# Mutating an antibody Fv against the transcriptional regulator Cro

Target, the DNA-binding transcriptional regulator Cro: MKTQDAIDYFKTKAALAKAFTPPLTRGAITHWANDGHLPRGRAFELQLITKGKLKVDLSVYETEHPKTAA

Starting antibody Fv: VH: EVQLVESGGGVVQPGRSLRLSCAASGFTFSSYYMHWVRQAPGKGLEWVAVINYDGSVTYYADSVKGRFTISRDNSKSTLYLQMNNLRAEDTAVYYCARDLYGPGYGDSDSPLTIGYWGQGTLVTVSS VL: QSVLTQPPSVSAAPGQKVTISCSGSSSNIGLFSVSWYQQLPGTAPKLLIYDNNKRPSGIPDRFSGSKSGTSATLGITGLQTGDEADYYCGTLDNSLNAPVFGGGTKLTVL

Modelled complex:
């Protein structure tokens, strides 16, 4: 999920932060804006919150390698 | 020690309703996502529903959507499953389950990981 | 009919090693971490492995997990008769918008 798509859906960074329970800080949203995408867990959480109107975008995470087994 | 104790199971006819309860203790109930998971006799695990900390977010498996309602009462540390219009395929042991992560849940790459299970309550839908 | 495929059964002798596979896709194991659950006969499931390869407190290190691509593996060494159980993998599936479990694997210790 691209951070800008989440911000656009909620209109502001502050409204996006308040969509979570408990609400997140604006600092957390700013960190995601710098990354260009939400962490996978937060992206999936917003997908549930928005009933699928925001979606986890697999292509956003294709450059990240899954953890290898120890 | 985390304890989850389900109740309200029984034998009912198709089309009827049941309400399951889960009494939680040994942790701060209001800090955790809660789940229901079911297991038909001799079969595997099937996730049913999830509810967030205050009940503002709920989500359901397609097989129960529109018929089942998950809810919670944080003042009583109790999780509920209202099951309406029951069908034979709903026959299962129903487990109350706590999400693994409490505070900091959304920083995980693995949200909705089930960490703790109750012992289950049997629901039999039979004509 | 799970989107996560496990062998229906595996068996090995006491003291030996066994692996249990969980095959998924880019919409589940390829995207999210894997957990494993042990269900002893007549009991509730118990968390065995989380975050692909981490053990909760009280789980001995002879239980191990790994993930590669869209597949995950549970390893059990030093098999004991008490390990005879059903084992389930679990993860999130982005297409179903839900947690999912594998169909389960019955481990027999001969």
């Amino acid at each position: 999920m691209k951070t800008q798509d989440a911000i656009d859906y909620f209109k502001t960074k502050a409204a996006l932060a308040k969509a979570f329970t408990p609400p997140l800080t604006r600092g957390a949203i700013t960190h995601w804006a710098n990354d260009g995408h939400l962490p996978r867990g937060r992206a999936f959480e917003l997908q549930l919150i928005t009933k699928g109107k925001l979606k986890v975008d697999l292509s956003v995470y294709e450059t990240e390698h899954p953890k290898t087994a120890a | 020690e985390v304890q989850l104790v389900e109740s309200g199971g029984g034998v009912v006819q198709p089309g009827r309703s049941l309400r399951l309860s889960c009494a939680a203790s040994g942790f701060t109930f209001s800090s955790y996502y809660m789940h229901w998971v079911r297991q038909a006799p001799g079969k595997g695990l099937e996730w049913v529903a999830v509810i967030n900390y205050d009940g503002s977010v709920t989500y359901y498996a397609d097989s129960v959507k529109g018929r089942f309602t998950i809810s919670r009462d944080n003042s009583k540390s109790t999780l509920y499953l209202q099951m309406n219009n029951l069908r034979a395929e709903d026959t299962a042991v129903y487990y109350c389950a706590r999400d693994l992560y409490g505070p900091g849940y959304g920083d995980s790459d693995s949200p909705l990981t089930i960490g703790y299970w109750g012992q289950g309550t049997l629901v039999t839908v039979s004509s | 009919q799970s989107v996560l495929t496990q062998p229906p059964s595996v068996s090995a002798a006491p003291g030996q090693k066994v692996t249990i596979s969980c095959s998924g896709s880019s919409s589940n194991i390829g995207l999210f971490s894997v957990s494993w659950y042990q269900q002893l006969p007549g009991t509730a499931p118990k968390l065995l492995i989380y975050d692909n390869n981490k053990r909760p407190s009280g789980i001995p290190d002879r239980f191990s997990g790994s993930k590669s691509g869209t597949s995950a593996t549970l390893g059990i060494t030093g098999l004991q008769t008490g390990d005879e159980a059903d084992y389930y993998c679990g993860t999130l599936d982005n297409s179903l918008n839900a947690p999912v479990f594998g169909g389960g694997t019955k481990l027999t210790v001969l």

The site centres on the target's helical stretch from R40 to I49. Heavy CDR-H3 meets G41, R42, F44 and E45, while CDR-H2 covers L48, I49 and the loop at T21 and P22. Light CDR-L3 reaches F44, Q47 and V56, and CDR-L1 touches R40, L58 and Y61.

Antibody residues are marked heavy or light and numbered sequentially along each chain; unmarked residues belong to the target. All structures and binding effects here are computed predictions, not laboratory measurements. Each mutant is made from the current lead, initially the starting Fv, and compared with it.

## Light L92I

Light L92 rests against target F44. Would isoleucine be considered an affinity-maturing change?

Result: No, predicted affinity stays flat. Isoleucine also meets F44, suggesting that either branched shape fits.

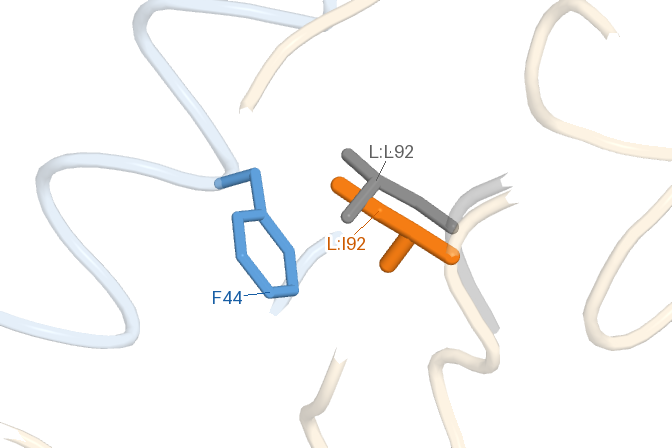
Light L92I beside target F44, with the old side chain gray, the new one orange and the target blue. These views use one predicted model apiece and draw its polar contacts as dashes; the text counts only contacts that most of the models share.

## Heavy Y59I

Heavy Y59 lies against target L48. How is binding affected by isoleucine here?

Result: It isn't, really, in the prediction. The L48 contact survives, so it apparently needs no aromatic ring.

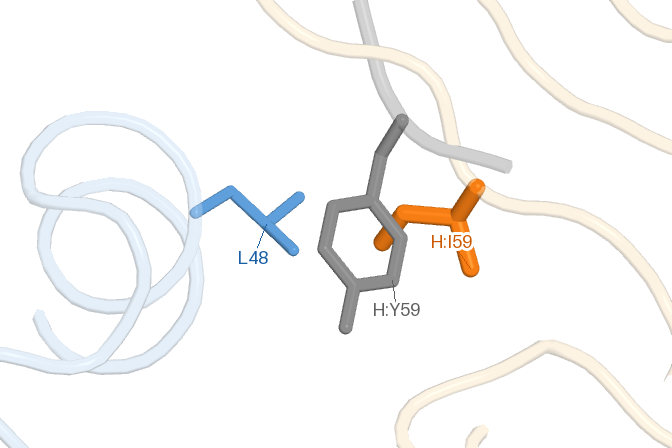
Heavy Y59I beside target L48.

## Heavy G106A

The backbone of heavy G106 hydrogen-bonds to target R42. What verdict would you give alanine?

Result: Neutral; modelled binding is flat. Packing against R42 replaces the bond and may compensate, although heavy D107 also loses its salt bridge to that arginine.

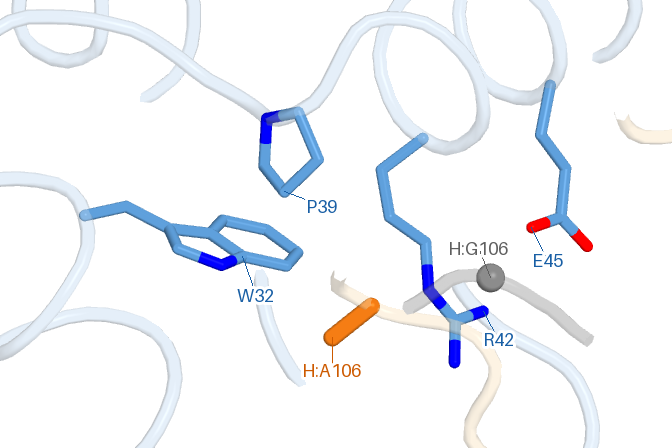
Heavy G106A with target W32, P39, R42 and E45.

## Heavy D107R

Heavy D107 forms a salt bridge with target R42. Is reversing its charge with arginine bad news for binding?

Result: No, the prediction is neither good nor bad. Arginine brings positive charge near R42 but forms a salt bridge with E45, so repulsion and attraction may cancel.

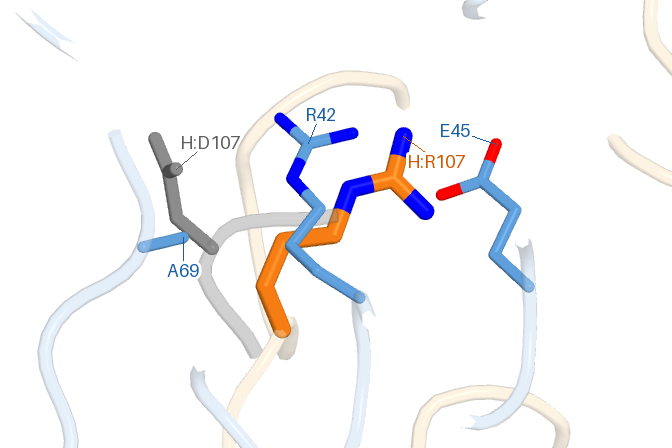
Heavy D107R with target R42, E45 and A69.

## Light N97T

Light N97, in CDR-L3, touches and hydrogen-bonds to target Q47. Would threonine mature affinity?

Result: Yes, predicted affinity rises, and this mutant becomes the current lead. Threonine keeps both Q47 interactions and also reaches L48. Its hydroxyl and methyl groups probably suit this meeting of polar and nonpolar surfaces.

Elsewhere, heavy V50 now meets L48, heavy D109 meets R40, and light N94 adds a backbone hydrogen bond to Q47. Heavy S108 loses its backbone bond with G41.

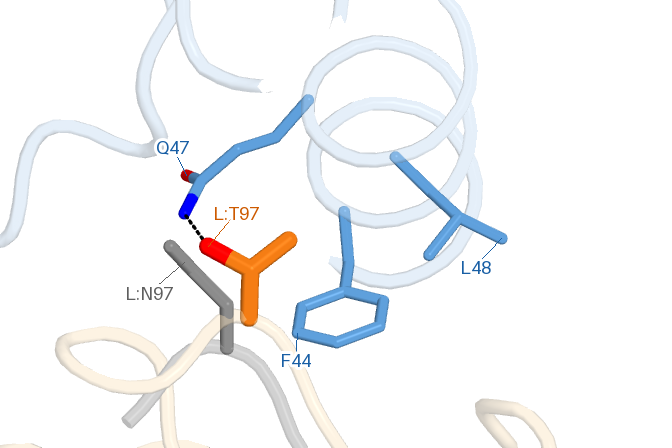
Light N97T with target F44, Q47 and L48.

## Heavy G106S

Heavy G106 still bonds to target R42 through its backbone. How does serine affect binding?

Result: Hardly at all, as modelled. Like alanine, serine trades the bond for packing against R42, suggesting room for a small side chain but no reward.

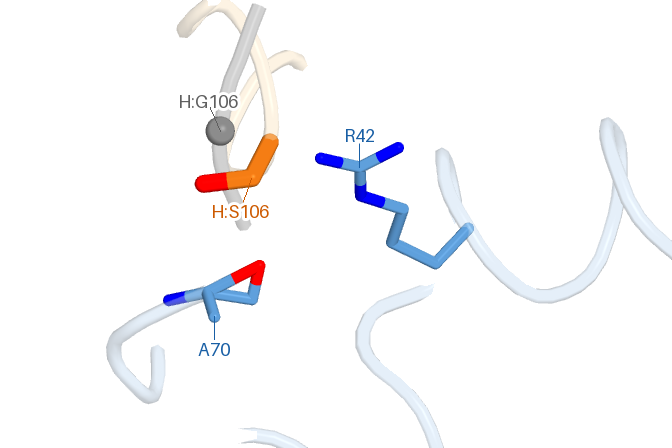
Heavy G106S with target R42 and A70.

## Heavy V50T

Heavy V50, in CDR-H2, sits against target L48. What is your verdict on the similarly shaped threonine?

Result: Unfavourable; predicted binding goes down. Threonine makes no lasting target contact, and heavy S108 regaining its bond with G41 does not make up for the change. A hydroxyl probably suits the neighbourhood of a leucine less well than the methyl it replaces.

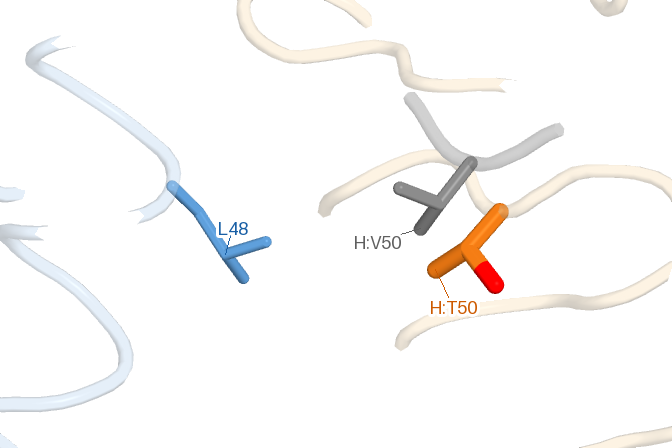
Heavy V50T beside target L48.

## Light L92M

Light L92 contacts the ring of target F44. May I ask whether methionine is bad news for binding?

Result: Yes, it is predicted to be bad news. Methionine still meets F44, and heavy P111 and light T97 join it there, so the contacts do not explain the decline. Since isoleucine is tolerated, a compact branched side chain may fit better than a long, flexible one.

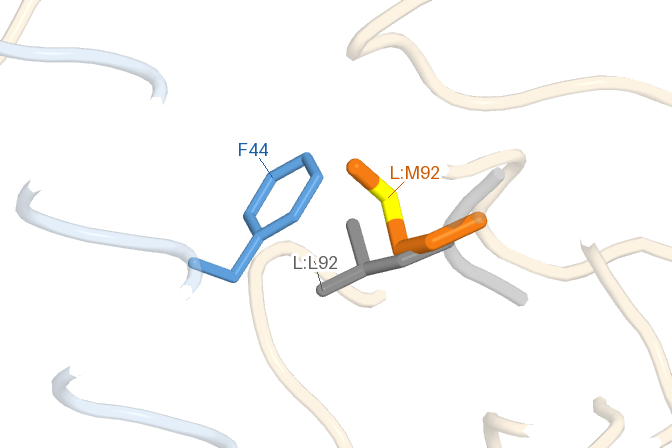
Light L92M beside target F44.

## Heavy T58G

Heavy T58, in CDR-H2, makes a backbone hydrogen bond to target K51. Would glycine count as affinity-maturing?

Result: No, computed affinity stays flat. Glycine only grazes K51, heavy V50 and V57 lose contact with L48, and light N94 loses its bond to V56. Heavy Y33 gains packing against E45, but it is unclear why the losses cost so little.

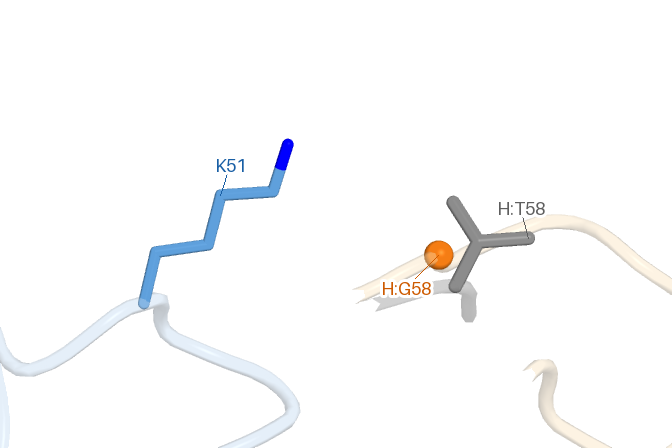
Heavy T58G beside target K51.

## Light N94V

Light N94, in CDR-L3, hydrogen-bonds to target Q47 through both side chain and backbone. It also touches target V56 and bonds to its backbone. How is binding affected by valine?

Result: Positively, in the prediction, and this mutant becomes the current lead. Valine gives up the side-chain hydrogen bonds but keeps the backbone bond to Q47 and the V56 contact, while light F32 gains contact with R40. The lost bonds may have barely repaid the cost of stripping water from asparagine, making a nonpolar partner for V56 the better trade.

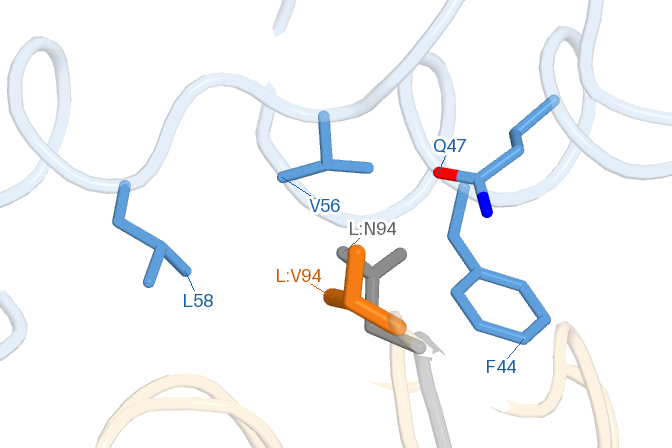
Light N94V with target F44, Q47, V56 and L58.

## Light A98V

Light A98, in CDR-L3, only brushes target F44. What verdict would you give the larger valine?

Result: Strongly unfavourable; predicted binding falls sharply. Valine still scarcely reaches F44, while heavy Y105 loses a hydrogen bond to R42 and heavy D109 loses contact with K67. The added bulk may disturb neighbouring loops, though the local contacts do not explain so large a drop.

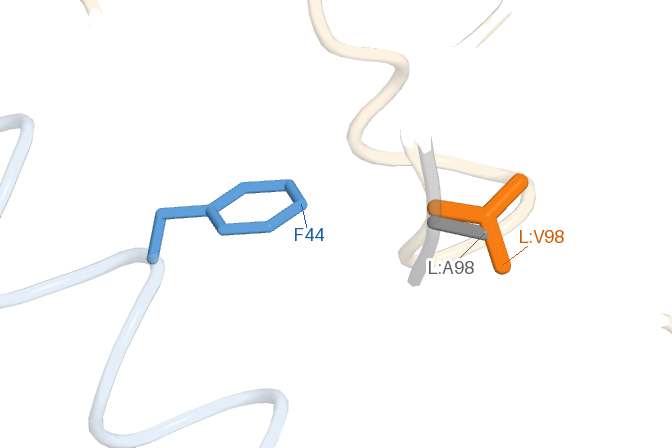
Light A98V beside target F44.

## Heavy S56T

Heavy S56, in CDR-H2, makes glancing contact with target T21. Is threonine bad news here?

Result: No, it is expected to be neither good nor bad. Threonine has no persistent target contact, suggesting a peripheral position. Heavy Y105 loses its bond to R42 without evident cost.

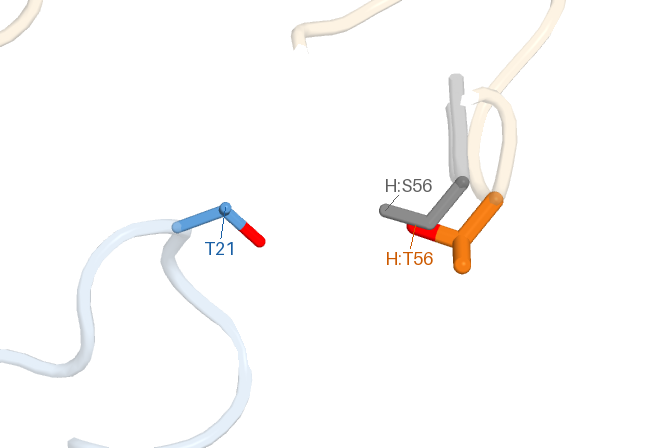
Heavy S56T beside target T21.

## Light D93Y

Light D93, in CDR-L3, hardly reaches target F44. Would tyrosine be an affinity-maturing change?

Result: No, modelled affinity is level. The ring engages F44 no further, perhaps because it points away. Heavy D109 loses its K67 contact, which also appears dispensable.

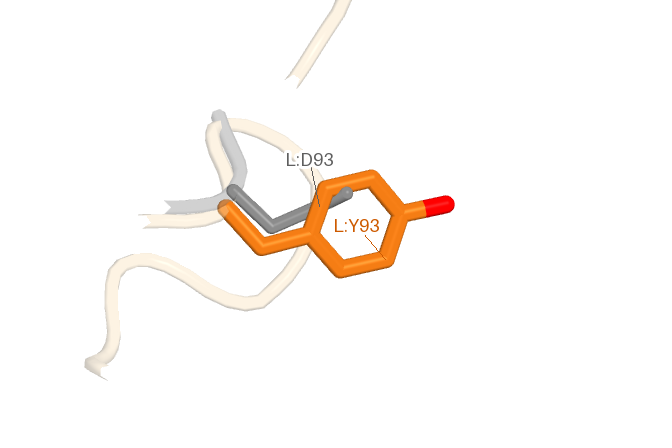
Light D93Y, with no target residue near enough to be drawn.

## Heavy D107V

In the current lead, heavy D107 no longer holds a stable target contact. How does valine affect binding?

Result: It makes little predicted difference. Valine settles against G41 and R42, but heavy Y105 loses its R42 interactions and a hydrogen bond to E45. The gains and losses plausibly balance.

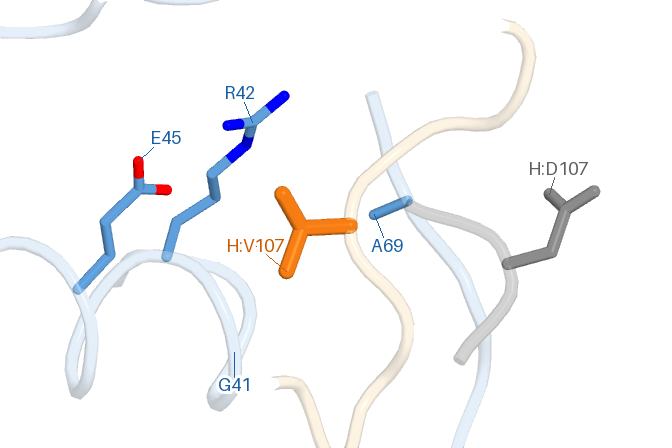
Heavy D107V with target G41, R42, E45 and A69, the old binder laid onto the new pose.

## Heavy Y53H

Heavy Y53, in CDR-H2, leans on the target loop at T21 and P22. What is your verdict on histidine?

Result: Favourable; predicted binding goes up, and this mutant becomes the current lead. Histidine hydrogen-bonds to T21 through both backbone and side chain, and nestles against T21 and P23.

The pose also shifts. Heavy Y33 reaches T21, heavy S108 makes a backbone bond to R42, heavy D109 moves from R40 and K67 to P39, and heavy Y105 loses its bond to E45. The smaller polar ring probably suits the threonine in this loop, although the wider rearrangement may contribute.

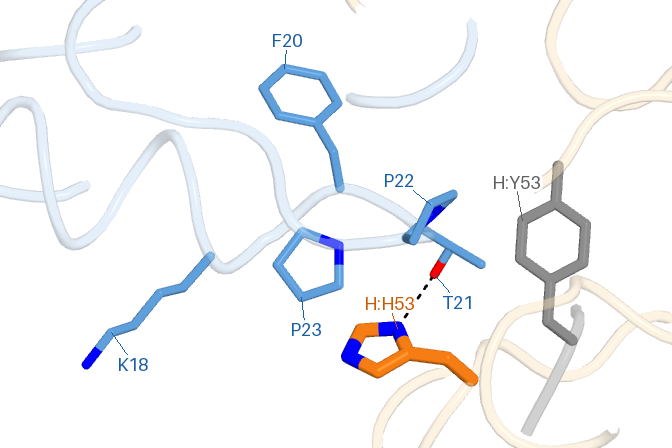
Heavy Y53H with target K18, F20, T21, P22 and P23.

## Light L31V

Light L31, in CDR-L1, rests on target L58. May I ask whether shortening it to valine is bad news?

Result: No, computed binding is about the same. Valine keeps L58, adds contact with R40 and Y61, and makes a backbone hydrogen bond to R40. Extra contacts evidently need not improve the prediction.

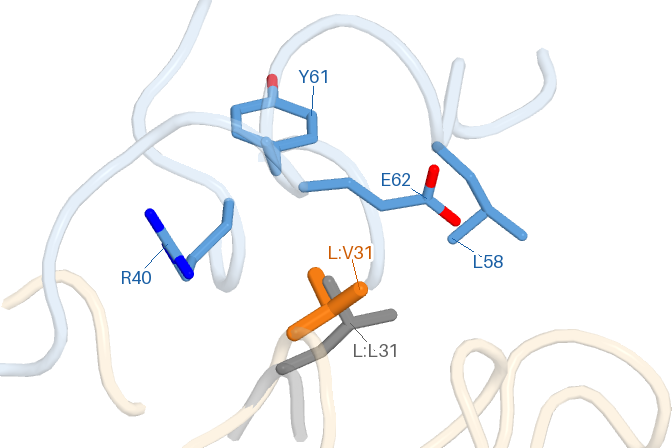
Light L31V with target R40, L58, Y61 and E62.

## Heavy D109M

Heavy D109, in CDR-H3, lies against target P39. Would methionine mature affinity?

Result: No, it erodes predicted affinity. Methionine leaves P39 and merely skims G41, while heavy Y33 loses its contacts with T21 and E45, including the E45 hydrogen bond. Aspartate may help hold CDR-H3 in a shape that supports those interactions.

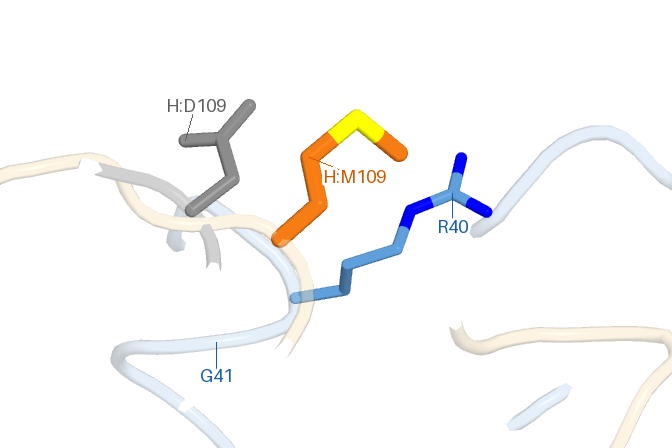
Heavy D109M with target R40 and G41, the old binder laid onto the new pose.

## Light A98S

Light A98 remains at the fringe of target F44. How is binding affected by serine?

Result: It isn't, really, as modelled. Serine also just grazes F44. Taken with the valine mutant, this suggests that size or branching matters more here than polarity.

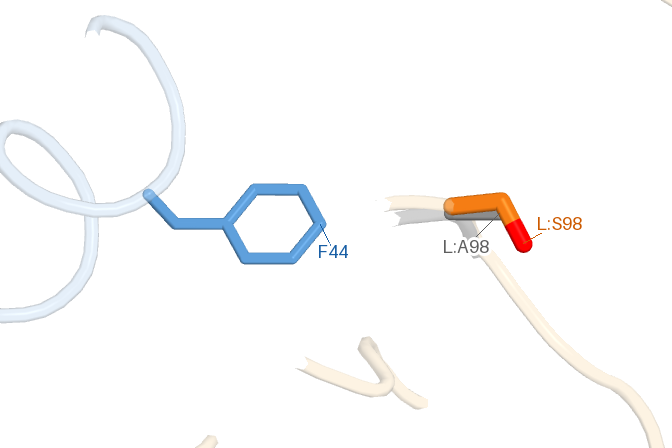
Light A98S beside target F44.

## Light N97T, light N94V and heavy Y53H together

The best design carries these three mutations and is predicted to bind far better than the starting Fv.

Final design: VH: EVQLVESGGGVVQPGRSLRLSCAASGFTFSSYYMHWVRQAPGKGLEWVAVINHDGSVTYYADSVKGRFTISRDNSKSTLYLQMNNLRAEDTAVYYCARDLYGPGYGDSDSPLTIGYWGQGTLVTVSS VL: QSVLTQPPSVSAAPGQKVTISCSGSSSNIGLFSVSWYQQLPGTAPKLLIYDNNKRPSGIPDRFSGSKSGTSATLGITGLQTGDEADYYCGTLDVSLTAPVFGGGTKLTVL

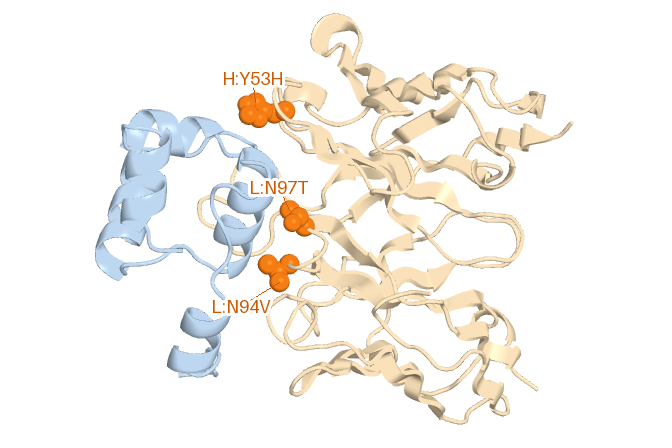
The final complex, with the target pale blue, the binder pale orange and the side chains of light N97T, light N94V and heavy Y53H as orange spheres.

## What this target wants from a binder

The predictions favour nonpolar cover for the target's hydrophobic residues: light L92 and heavy L112 on F44, heavy V50 and Y59 on L48, heavy V57 on I49, and valine at light 94 on V56. Isoleucine serves about equally well at light 92 or heavy 59.

Around that patch, they favour compact polar residues that both pack and hydrogen-bond: threonine at light 97 for Q47 and L48, and histidine at heavy 53 for T21. Heavy Y33 bonds to E45, and the CDR-H3 backbone holds R42, with no particular charge preferred at heavy 107.

The predictions also favour keeping aspartate at heavy 109 and a small residue at light 98. The changes to avoid are polar threonine at heavy 50, methionine at light 92 or heavy 109 and, above all, the branched bulk of valine at light 98.